# Designing a minibinder against an SCP2 domain-containing protein

The target was an SCP2 domain-containing protein from Bacillaceae.

Target sequence: MALFRDDAHVYRVIGEFMQIPSRPRTEFELRSWWERHPAYKEYGNEVEQINRIGEQIRRSRAAFVFYLTDPEAVISIDARRPETGENYAIYFGQAIDAPDVAIKTTGDIAHQFWGGNINVPLALMTGKMKAKGSKAKALQLLPRIVPAFPLYRRYLELIDERALLHALKA

Starting binder sequence: DEFDFDGLEETTQAILVRHAIQYLREAPGVSQADLDALTDEQRKALASVIMEAAYDAAQRIWDDNGDDGFDQ

Folding the sequences together gives this model.
Amino acid sequence: MALFRDDAHVYRVIGEFMQIPSRPRTEFELRSWWERHPAYKEYGNEVEQINRIGEQIRRSRAAFVFYLTDPEAVISIDARRPETGENYAIYFGQAIDAPDVAIKTTGDIAHQFWGGNINVPLALMTGKMKAKGSKAKALQLLPRIVPAFPLYRRYLELIDERALLHALKA
Amino acid sequence: DEFDFDGLEETTQAILVRHAIQYLREAPGVSQADLDALTDEQRKALASVIMEAAYDAAQRIWDDNGDDGFDQ
Repeated sequence: MALFRDDAHVYRVIGEFMQIPSRPRTEFELRSWWERHPAYKEYGNEVEQINRIGEQIRRSRAAFVFYLTDPEAVISIDARRPETGENYAIYFGQAIDAPDVAIKTTGDIAHQFWGGNINVPLALMTGKMKAKGSKAKALQLLPRIVPAFPLYRRYLELIDERALLHALKA
Repeated sequence: DEFDFDGLEETTQAILVRHAIQYLREAPGVSQADLDALTDEQRKALASVIMEAAYDAAQRIWDDNGDDGFDQ
């Protein structure tokens, strides 16, 4: 059974998580996160990590489309010419035109990927993650987003997605 | 556009090396002692080869399956 109910569920969880670094964030904007995570006493560290991830994605200067199945969903990131004050544009339910890289996978694999549980080269070799477009831009994206993996687990706690969080531990 | 592993920042290279080594760790017949014996140059060379081969495989699978599991 698929972990996500429908595309709206994918967008509310994965899409909105991917949207957080899309522009520089302040400690005030992220305060509610830390109030729900008693292990965190310092808001500035998480803000710095999020902003660093966004800057790294901006440095890609590339556009990516992520096609998910089970359920059908599409998330696009465009860092080619971001607006002033932003790191990249992000779209839910829309495949941007002429992306540098397109990725196809399932919602379940995408969930485990953000949880840091996917052996990426193995997933690519076995077809669990498919890719098309620029090899250089695709392979450089992975190191830019790996630092977000611990933040995804914390995000699931923040938005009270207990079933999704439990599935990462399985 | 060609993937230039050697032109990447050292921290970026290290992340890719970690993923490639994890891939090898799951291979049959490869021990932790074998992996520990690799020099940094050997690790980088393996990472470059493994990550590119994995990407090429993923793209071939997409191209060969015009109606993959995403489009049914």

All structures and outcomes described here come from computational prediction, not from experimental measurement.

## The binder's first helix and the target's Pro143

The first design combined Thr12→Ile, Ile15→Ala and Ala57→Val, and predicted binding deteriorated sharply. In the parent sequence, Thr12 and Ile15 of the binder's first helix rested on the target's Pro143, with Ile15 also reaching Val146, while Ala57 of the third helix met Met125. The mutant docked differently: Ile12 lay against the target's Gln56 and Arg144, Ala15 against Pro147, and Val57 against Pro121. Shortening Ile15 may have removed a hydrophobic support, but the three effects could not be separated. The mutations were discarded.

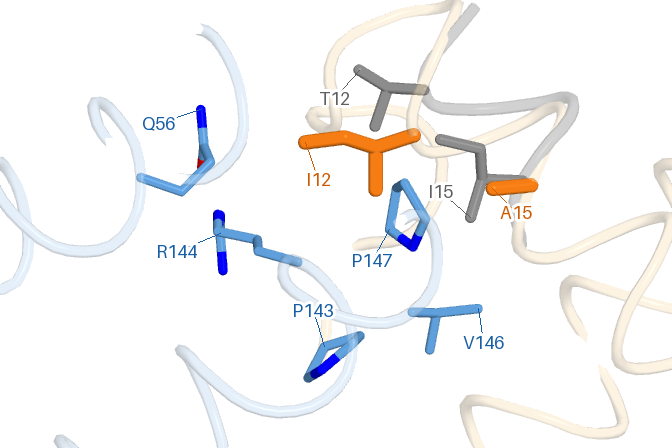
Thr12→Ile and Ile15→Ala near the target's Gln56, Pro143, Arg144, Val146 and Pro147, with the old binder laid onto the new pose, old side chains in gray, new ones in orange and target residues in blue. These views use one predicted model apiece and draw its polar contacts as dashes; the text counts only contacts that most of the models share.

With Thr12→Trp, Glu26→Ile and Asp71→Gln, the binder was predicted to bind about as well as the parent sequence, which was retained. Trp12 kept the contact with the target's Pro143 and extended to Gln56 and Arg144. Ile26 exchanged the glutamate's hydrogen bond to the target's Asn119 for a nonpolar contact with Leu122, and position 71 made no lasting contact in either form. Elsewhere, the binder's His19 lost touch with Leu142. There was evidently room for a large ring at position 12, though it brought no net gain in this combination.

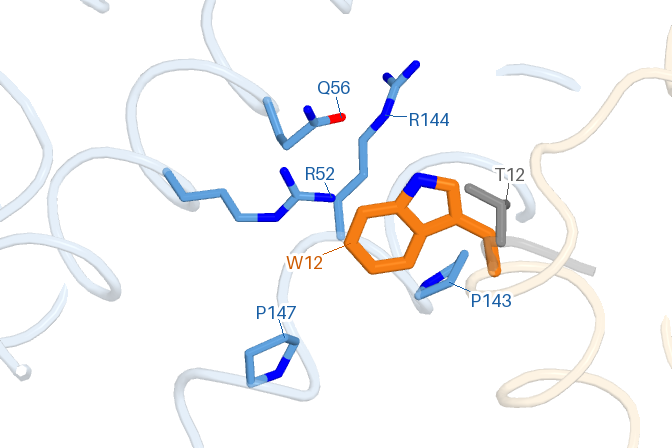
Thr12→Trp beside the target's Arg52, Gln56, Pro143, Arg144 and Pro147.

## The binder's third helix and the target's Gly133

For Gln59→Phe, the predicted binding outlook was strongly negative. The binder's Gln59 had lain against the target's Lys132 and formed a hydrogen bond with the backbone of Gly133. Phenylalanine spread along the target from Ala131 to Lys135, but its side chain could not make that bond. Farther away, the binder's Phe3, Leu8 and Ile15 lost their respective contacts with Ala136, Gln140 and Pro143, although some new contacts formed. Broader coverage apparently did not compensate for a lost polar interaction, and the mutation was dropped.

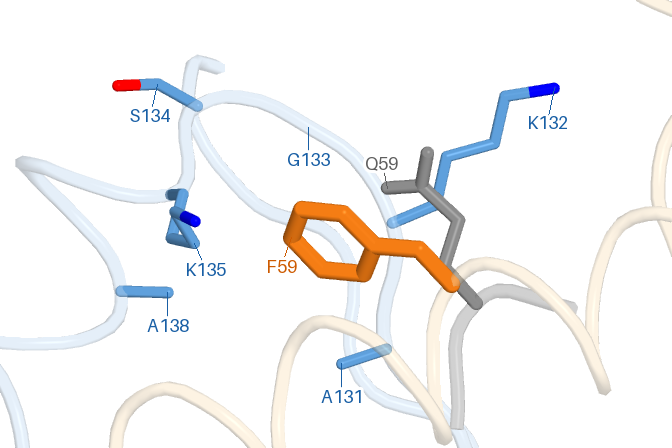
Gln59→Phe alongside the target's Ala131 to Lys135 and Ala138.

The Gln59→His variant looked, in prediction, like a worse binder than the parent sequence. Histidine still touched the target's Lys132 but made no hydrogen bond to Gly133, and the same distant contacts of the binder's Phe3, Leu8 and Ile15 disappeared. Polarity alone was therefore not enough. Both replacements suggested that the reach and flexibility of glutamine placed its amide well for the target backbone, and Gln59 stayed.

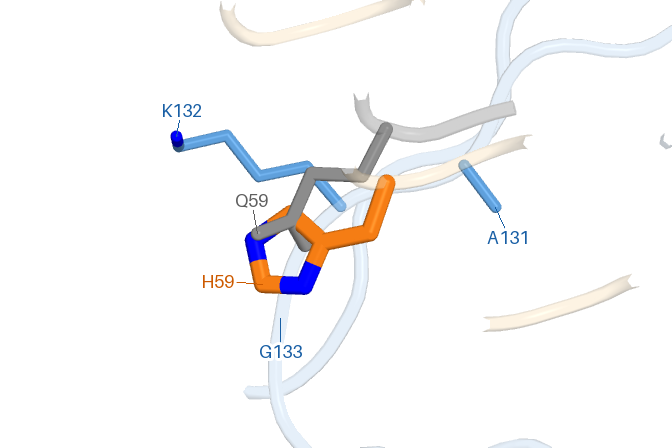
Gln59→His beside the target's Ala131, Lys132 and Gly133.

## The amino-terminal loop and the helical faces

Predicted binding deteriorated after Leu8→Phe. This residue, in the loop before the binder's first helix, touched the target's Gln140 as either leucine or phenylalanine. The ring found no additional partner, while the binder's Phe3 lost its contact with Ala136. The extra bulk may have disturbed the loop, although the contacts offered only a partial explanation. Leucine was kept.

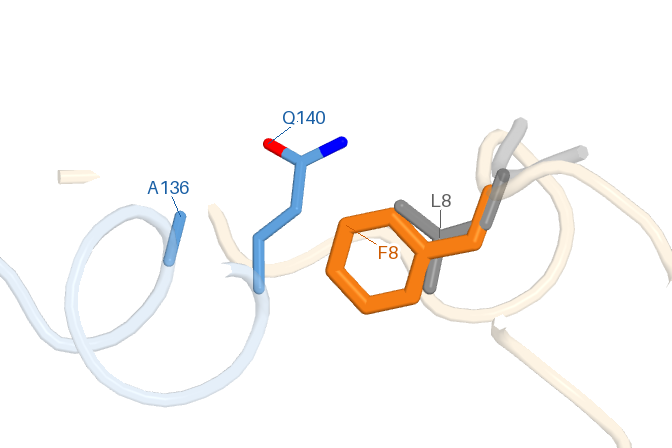
Leu8→Phe near the target's Ala136 and Gln140.

A design carrying Glu26→Trp, Ala53→Gly and Trp62→Gln was predicted to bind far worse than the parent sequence, and it could not be placed reliably on the target. The binder's Glu26 had hydrogen-bonded to Asn119, and Ala53 had only grazed Met125. Trp62, by contrast, had covered two target strands, Ala102 to Lys104 and Lys130 to Lys132. Losing that broad aromatic surface was a plausible cause, but glycine can destabilize a helix and the new tryptophan could also have interfered. None of the three was adopted.

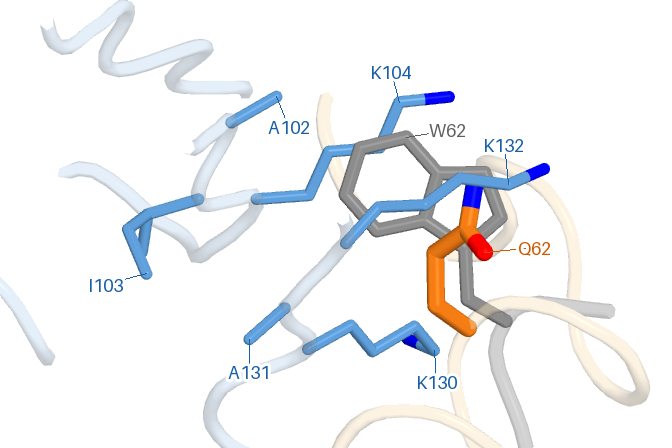
Trp62→Gln, with the variant laid onto the earlier pose, beside the target's Ala102 to Lys104 and Lys130 to Lys132.

The computed outlook for Ala54→Ser, Tyr55→Leu and Ala58→Val together was strongly negative. In the parent's third helix, Ala54 fitted against the target's Pro121, Leu124 and Met125, and Ala58 against Leu124 and Lys130. Tyr55 touched Ala131, Lys135 and Ala138 and hydrogen-bonded to the Gly133 backbone. The mutant adopted another pose, with Ser54 only skimming Pro121, Leu55 moved to Leu139, Leu142 and Pro143, and Val58 lying among Val120, Pro121, Leu124 and Leu139. This face probably needed small side chains around an aromatic one, although no single mutation could be blamed. The parent sequence was retained.

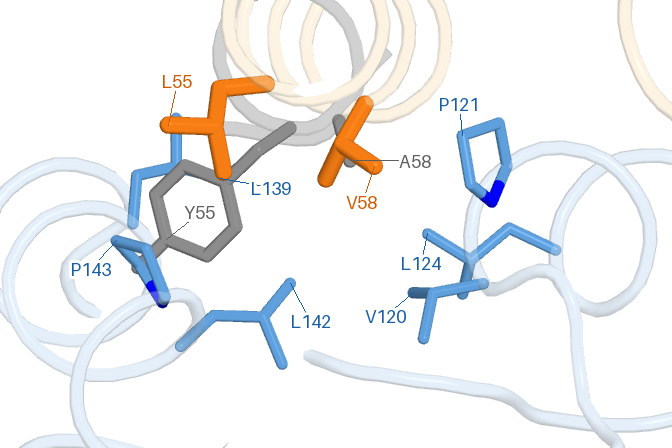
Tyr55→Leu and Ala58→Val near the target's Val120, Pro121, Leu124, Leu139, Leu142 and Pro143, with the old binder laid onto the new pose.

The Leu16→Glu variant was modelled as a much worse binder than the parent sequence and was set aside. Glutamate still touched the target's Pro143, as leucine had, but the pose shifted, and the binder's Phe3, Leu8 and Ile15 lost contacts with Ala136, Gln140 and Pro143. A carboxylate is costly to withdraw from water, and a proline ring offers it no compensating partner, which may explain the shift.

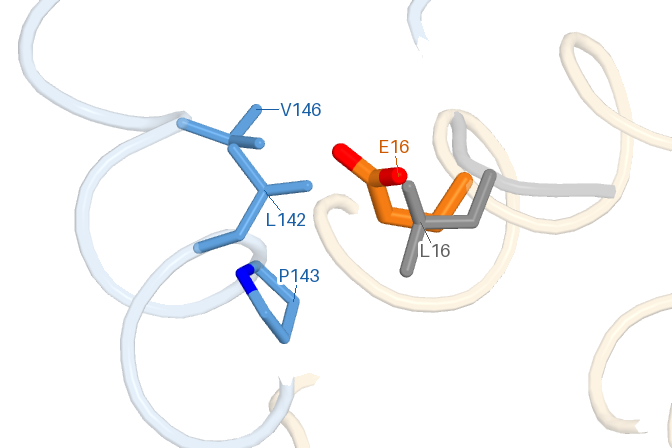
Leu16→Glu near the target's Leu142, Pro143 and Val146, with the old binder laid onto the new pose.

## The surfaces around the target's Pro121 and Ala131

After Gln22→Met, Tyr55→Trp and Asp71→Asn, predicted binding improved greatly. The binder's Gln22 had only brushed the target's Asn119, whereas Met22 lay against it and made a backbone hydrogen bond. Trp55 gave up the tyrosine's hydrogen bond to Gly133 but covered more surface, touching Ile103, Ala138 and the stretch from Ala131 to Lys135. Position 71 again had no persistent partner. The binder's Glu26 lost its bond to Asn119 and met Leu122, while Ala58 gained Ala131. Closer packing at positions 22 and 55 could account for the gain, but neither was tested alone. All three mutations entered the new parent sequence.

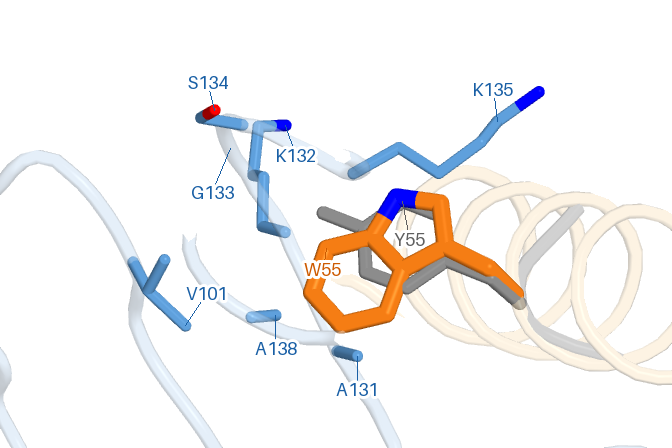
Tyr55→Trp beside the target's Val101, Ala131 to Lys135 and Ala138.

Compared with this parent sequence, His19→Phe was predicted to bind better. Histidine, in the binder's first helix, had sat against the target's Val120, Pro121 and Leu142. Phenylalanine preserved these contacts and added Val146. Because all these partners are nonpolar, a somewhat larger and more hydrophobic ring probably suited the patch better than imidazole. The mutation was carried forward into the parent sequence.

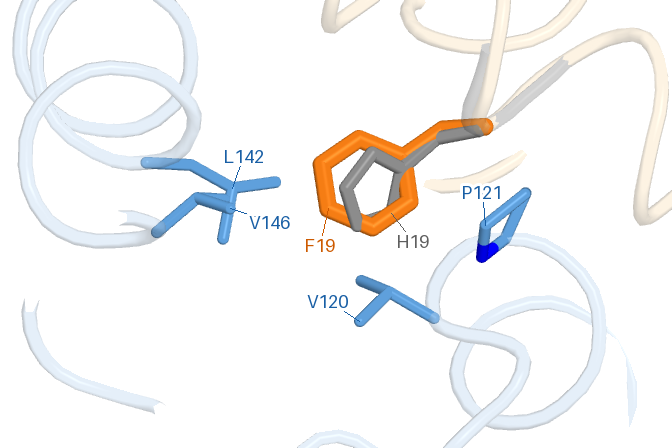
His19→Phe among the target's Val120, Pro121, Leu142 and Val146.

For Leu16→Trp, Phe19→Tyr and Ile50→Trp, the predicted outlook was strongly negative. Trp16 reached beyond the target's Pro143 to Pro121, Leu139 and Leu142, and hydrogen-bonded to the Leu139 backbone. Trp50 pressed against Pro121, Leu122 and Met125, where isoleucine had made only glancing contact. Tyr19 left Leu142 and Val146 and formed a backbone hydrogen bond with Asn119. Meanwhile, the binder's Met22 lost Asn119 and Tyr23 lost Pro121. Two added tryptophans may have crowded the space around Pro121, displacing existing interactions. The design was not retained.

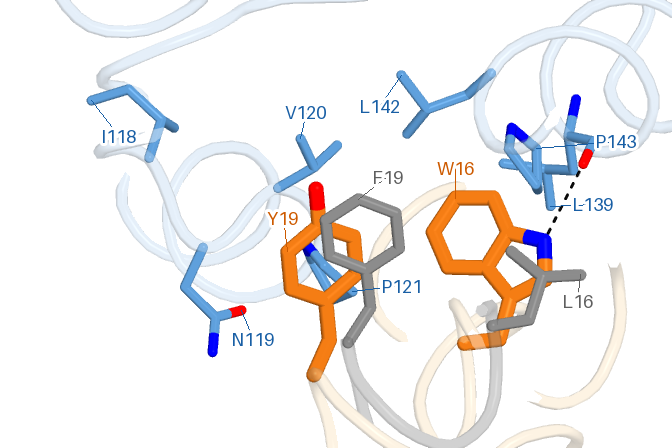
Phe19→Tyr and Leu16→Trp near the target's Ile118 to Pro121, Leu139, Leu142 and Pro143.

The variant with Glu9→Pro, Ile50→Val and Trp55→Phe looked neither better nor worse than the parent sequence in predicted binding, so it was not adopted. Before and after, binder position 9 only grazed the target's Arg144, and position 50 only grazed Pro121 and Met125. Phe55 lost Ile103 and Lys132 but held Ala131, Gly133 to Lys135 and Ala138, and the binder's Phe3 lost Lys135. The smaller aromatic ring seemed to preserve the essential packing.

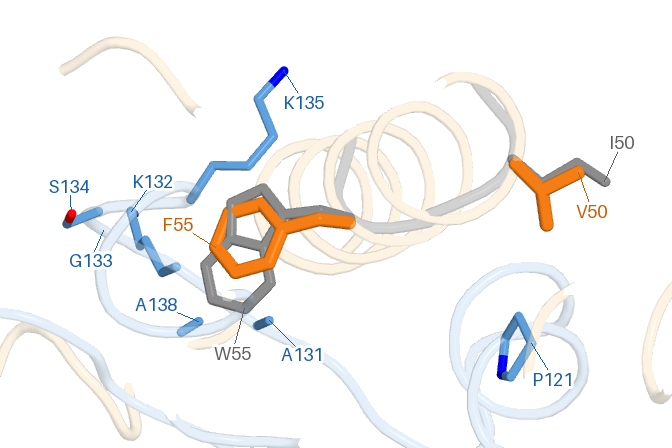
Trp55→Phe and Ile50→Val near the target's Pro121, Ala131 to Lys135 and Ala138.

Predicted binding remained comparable after Ala57→Ile, and alanine was kept. Both side chains touched only the target's Met125, so the added bulk found no new partner. This tolerance of a branched residue suggested that Ala57→Val had not been the main difficulty in the first design, although the parent sequence had since changed.

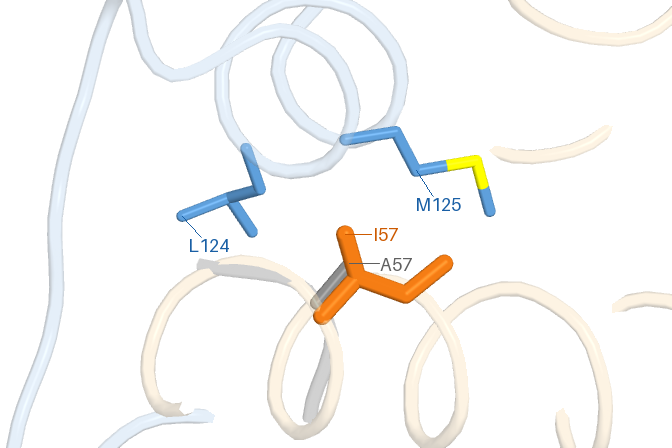
Ala57→Ile beside the target's Leu124 and Met125.

With Thr12→Glu, Trp55→Phe and Ala58→Ser, the binder was expected to bind about as well as the parent sequence, which again stood. Glu12 stayed on the target's Pro143 and formed a salt bridge with Arg144. Phe55 lost only Ile103. Ser58 kept Leu124 and traded packing against Lys130 and Ala131 for hydrogen bonds to the backbone of Met129 and Ala131. The new polar interactions may merely have repaid the cost of shedding water, or offset small losses elsewhere, such as the contact between the binder's Trp62 and the target's Tyr67.

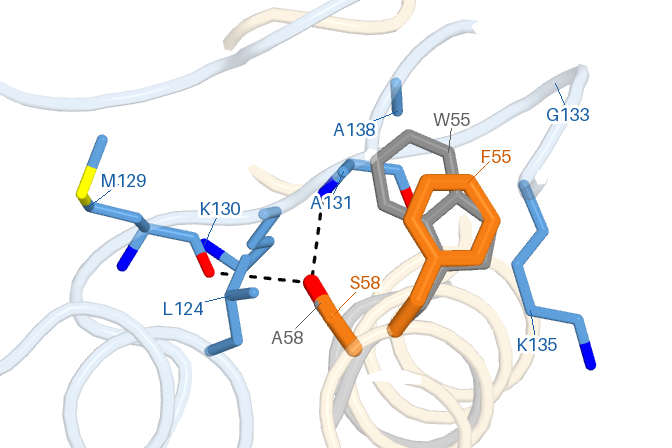
Trp55→Phe and Ala58→Ser near the target's Leu124, Met129 to Ala131, Gly133, Lys135 and Ala138.

For Phe19→Tyr alone, the predicted binding outlook was neutral, and phenylalanine was retained. Tyrosine touched the same target residues, Val120, Pro121, Leu142 and Val146, and its hydroxyl added no hydrogen bond to the target. The six-membered ring thus appeared to do the work. The result also pointed to the tryptophans, or to the combination, as the source of the earlier loss with Tyr19.

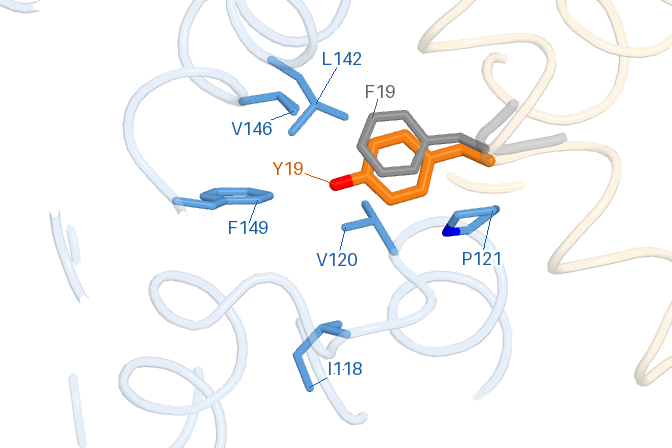
Phe19→Tyr among the target's Ile118, Val120, Pro121, Leu142, Val146 and Phe149.

## The interface as a whole

The best design carried His19→Phe, Gln22→Met, Tyr55→Trp and Asp71→Asn. It had a confidently modelled interface and was predicted to bind far better than the starting binder.

Final binder sequence: DEFDFDGLEETTQAILVRFAIMYLREAPGVSQADLDALTDEQRKALASVIMEAAWDAAQRIWDDNGDDGFNQ

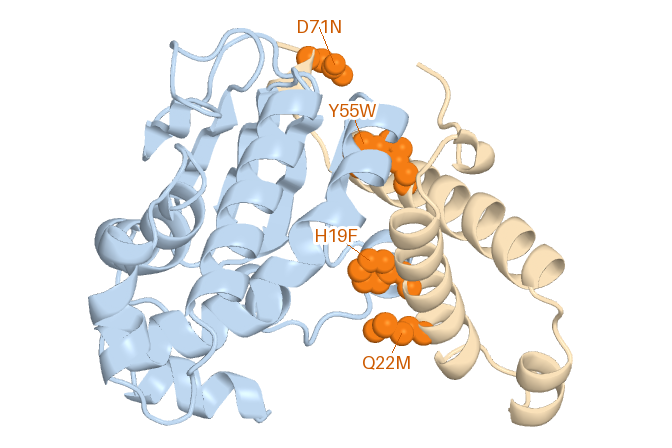
The final complex, with the target in pale blue, the binder in pale orange and side chains that differ from the start shown as orange spheres.

On the binder's first helix, the predictions favored phenylalanine or tyrosine at position 19, against the target's Val120, Pro121, Leu142 and Val146. They also supported keeping Ile15 and Leu16 at Pro143, and Met22 at Asn119, although only position 16 of these was changed in isolation.

On the third helix, they favored glutamine at 59 for the target's Gly133 backbone. Combined mutations suggested tryptophan or phenylalanine at 55, small residues at 54 and 58, and tryptophan at 62 across the target's strands. The binder's Glu52 and Asp56 formed salt bridges with the target's Lys135, and Asp63 with Lys132, but their importance was untested. Binder positions 12 and 57 accepted varied side chains.

The predictions disfavored phenylalanine at binder position 8, glutamate at 16, phenylalanine or histidine at 59, and paired tryptophans at 16 and 50. Added bulk appeared useful only where it extended an existing fit without displacing its neighbors.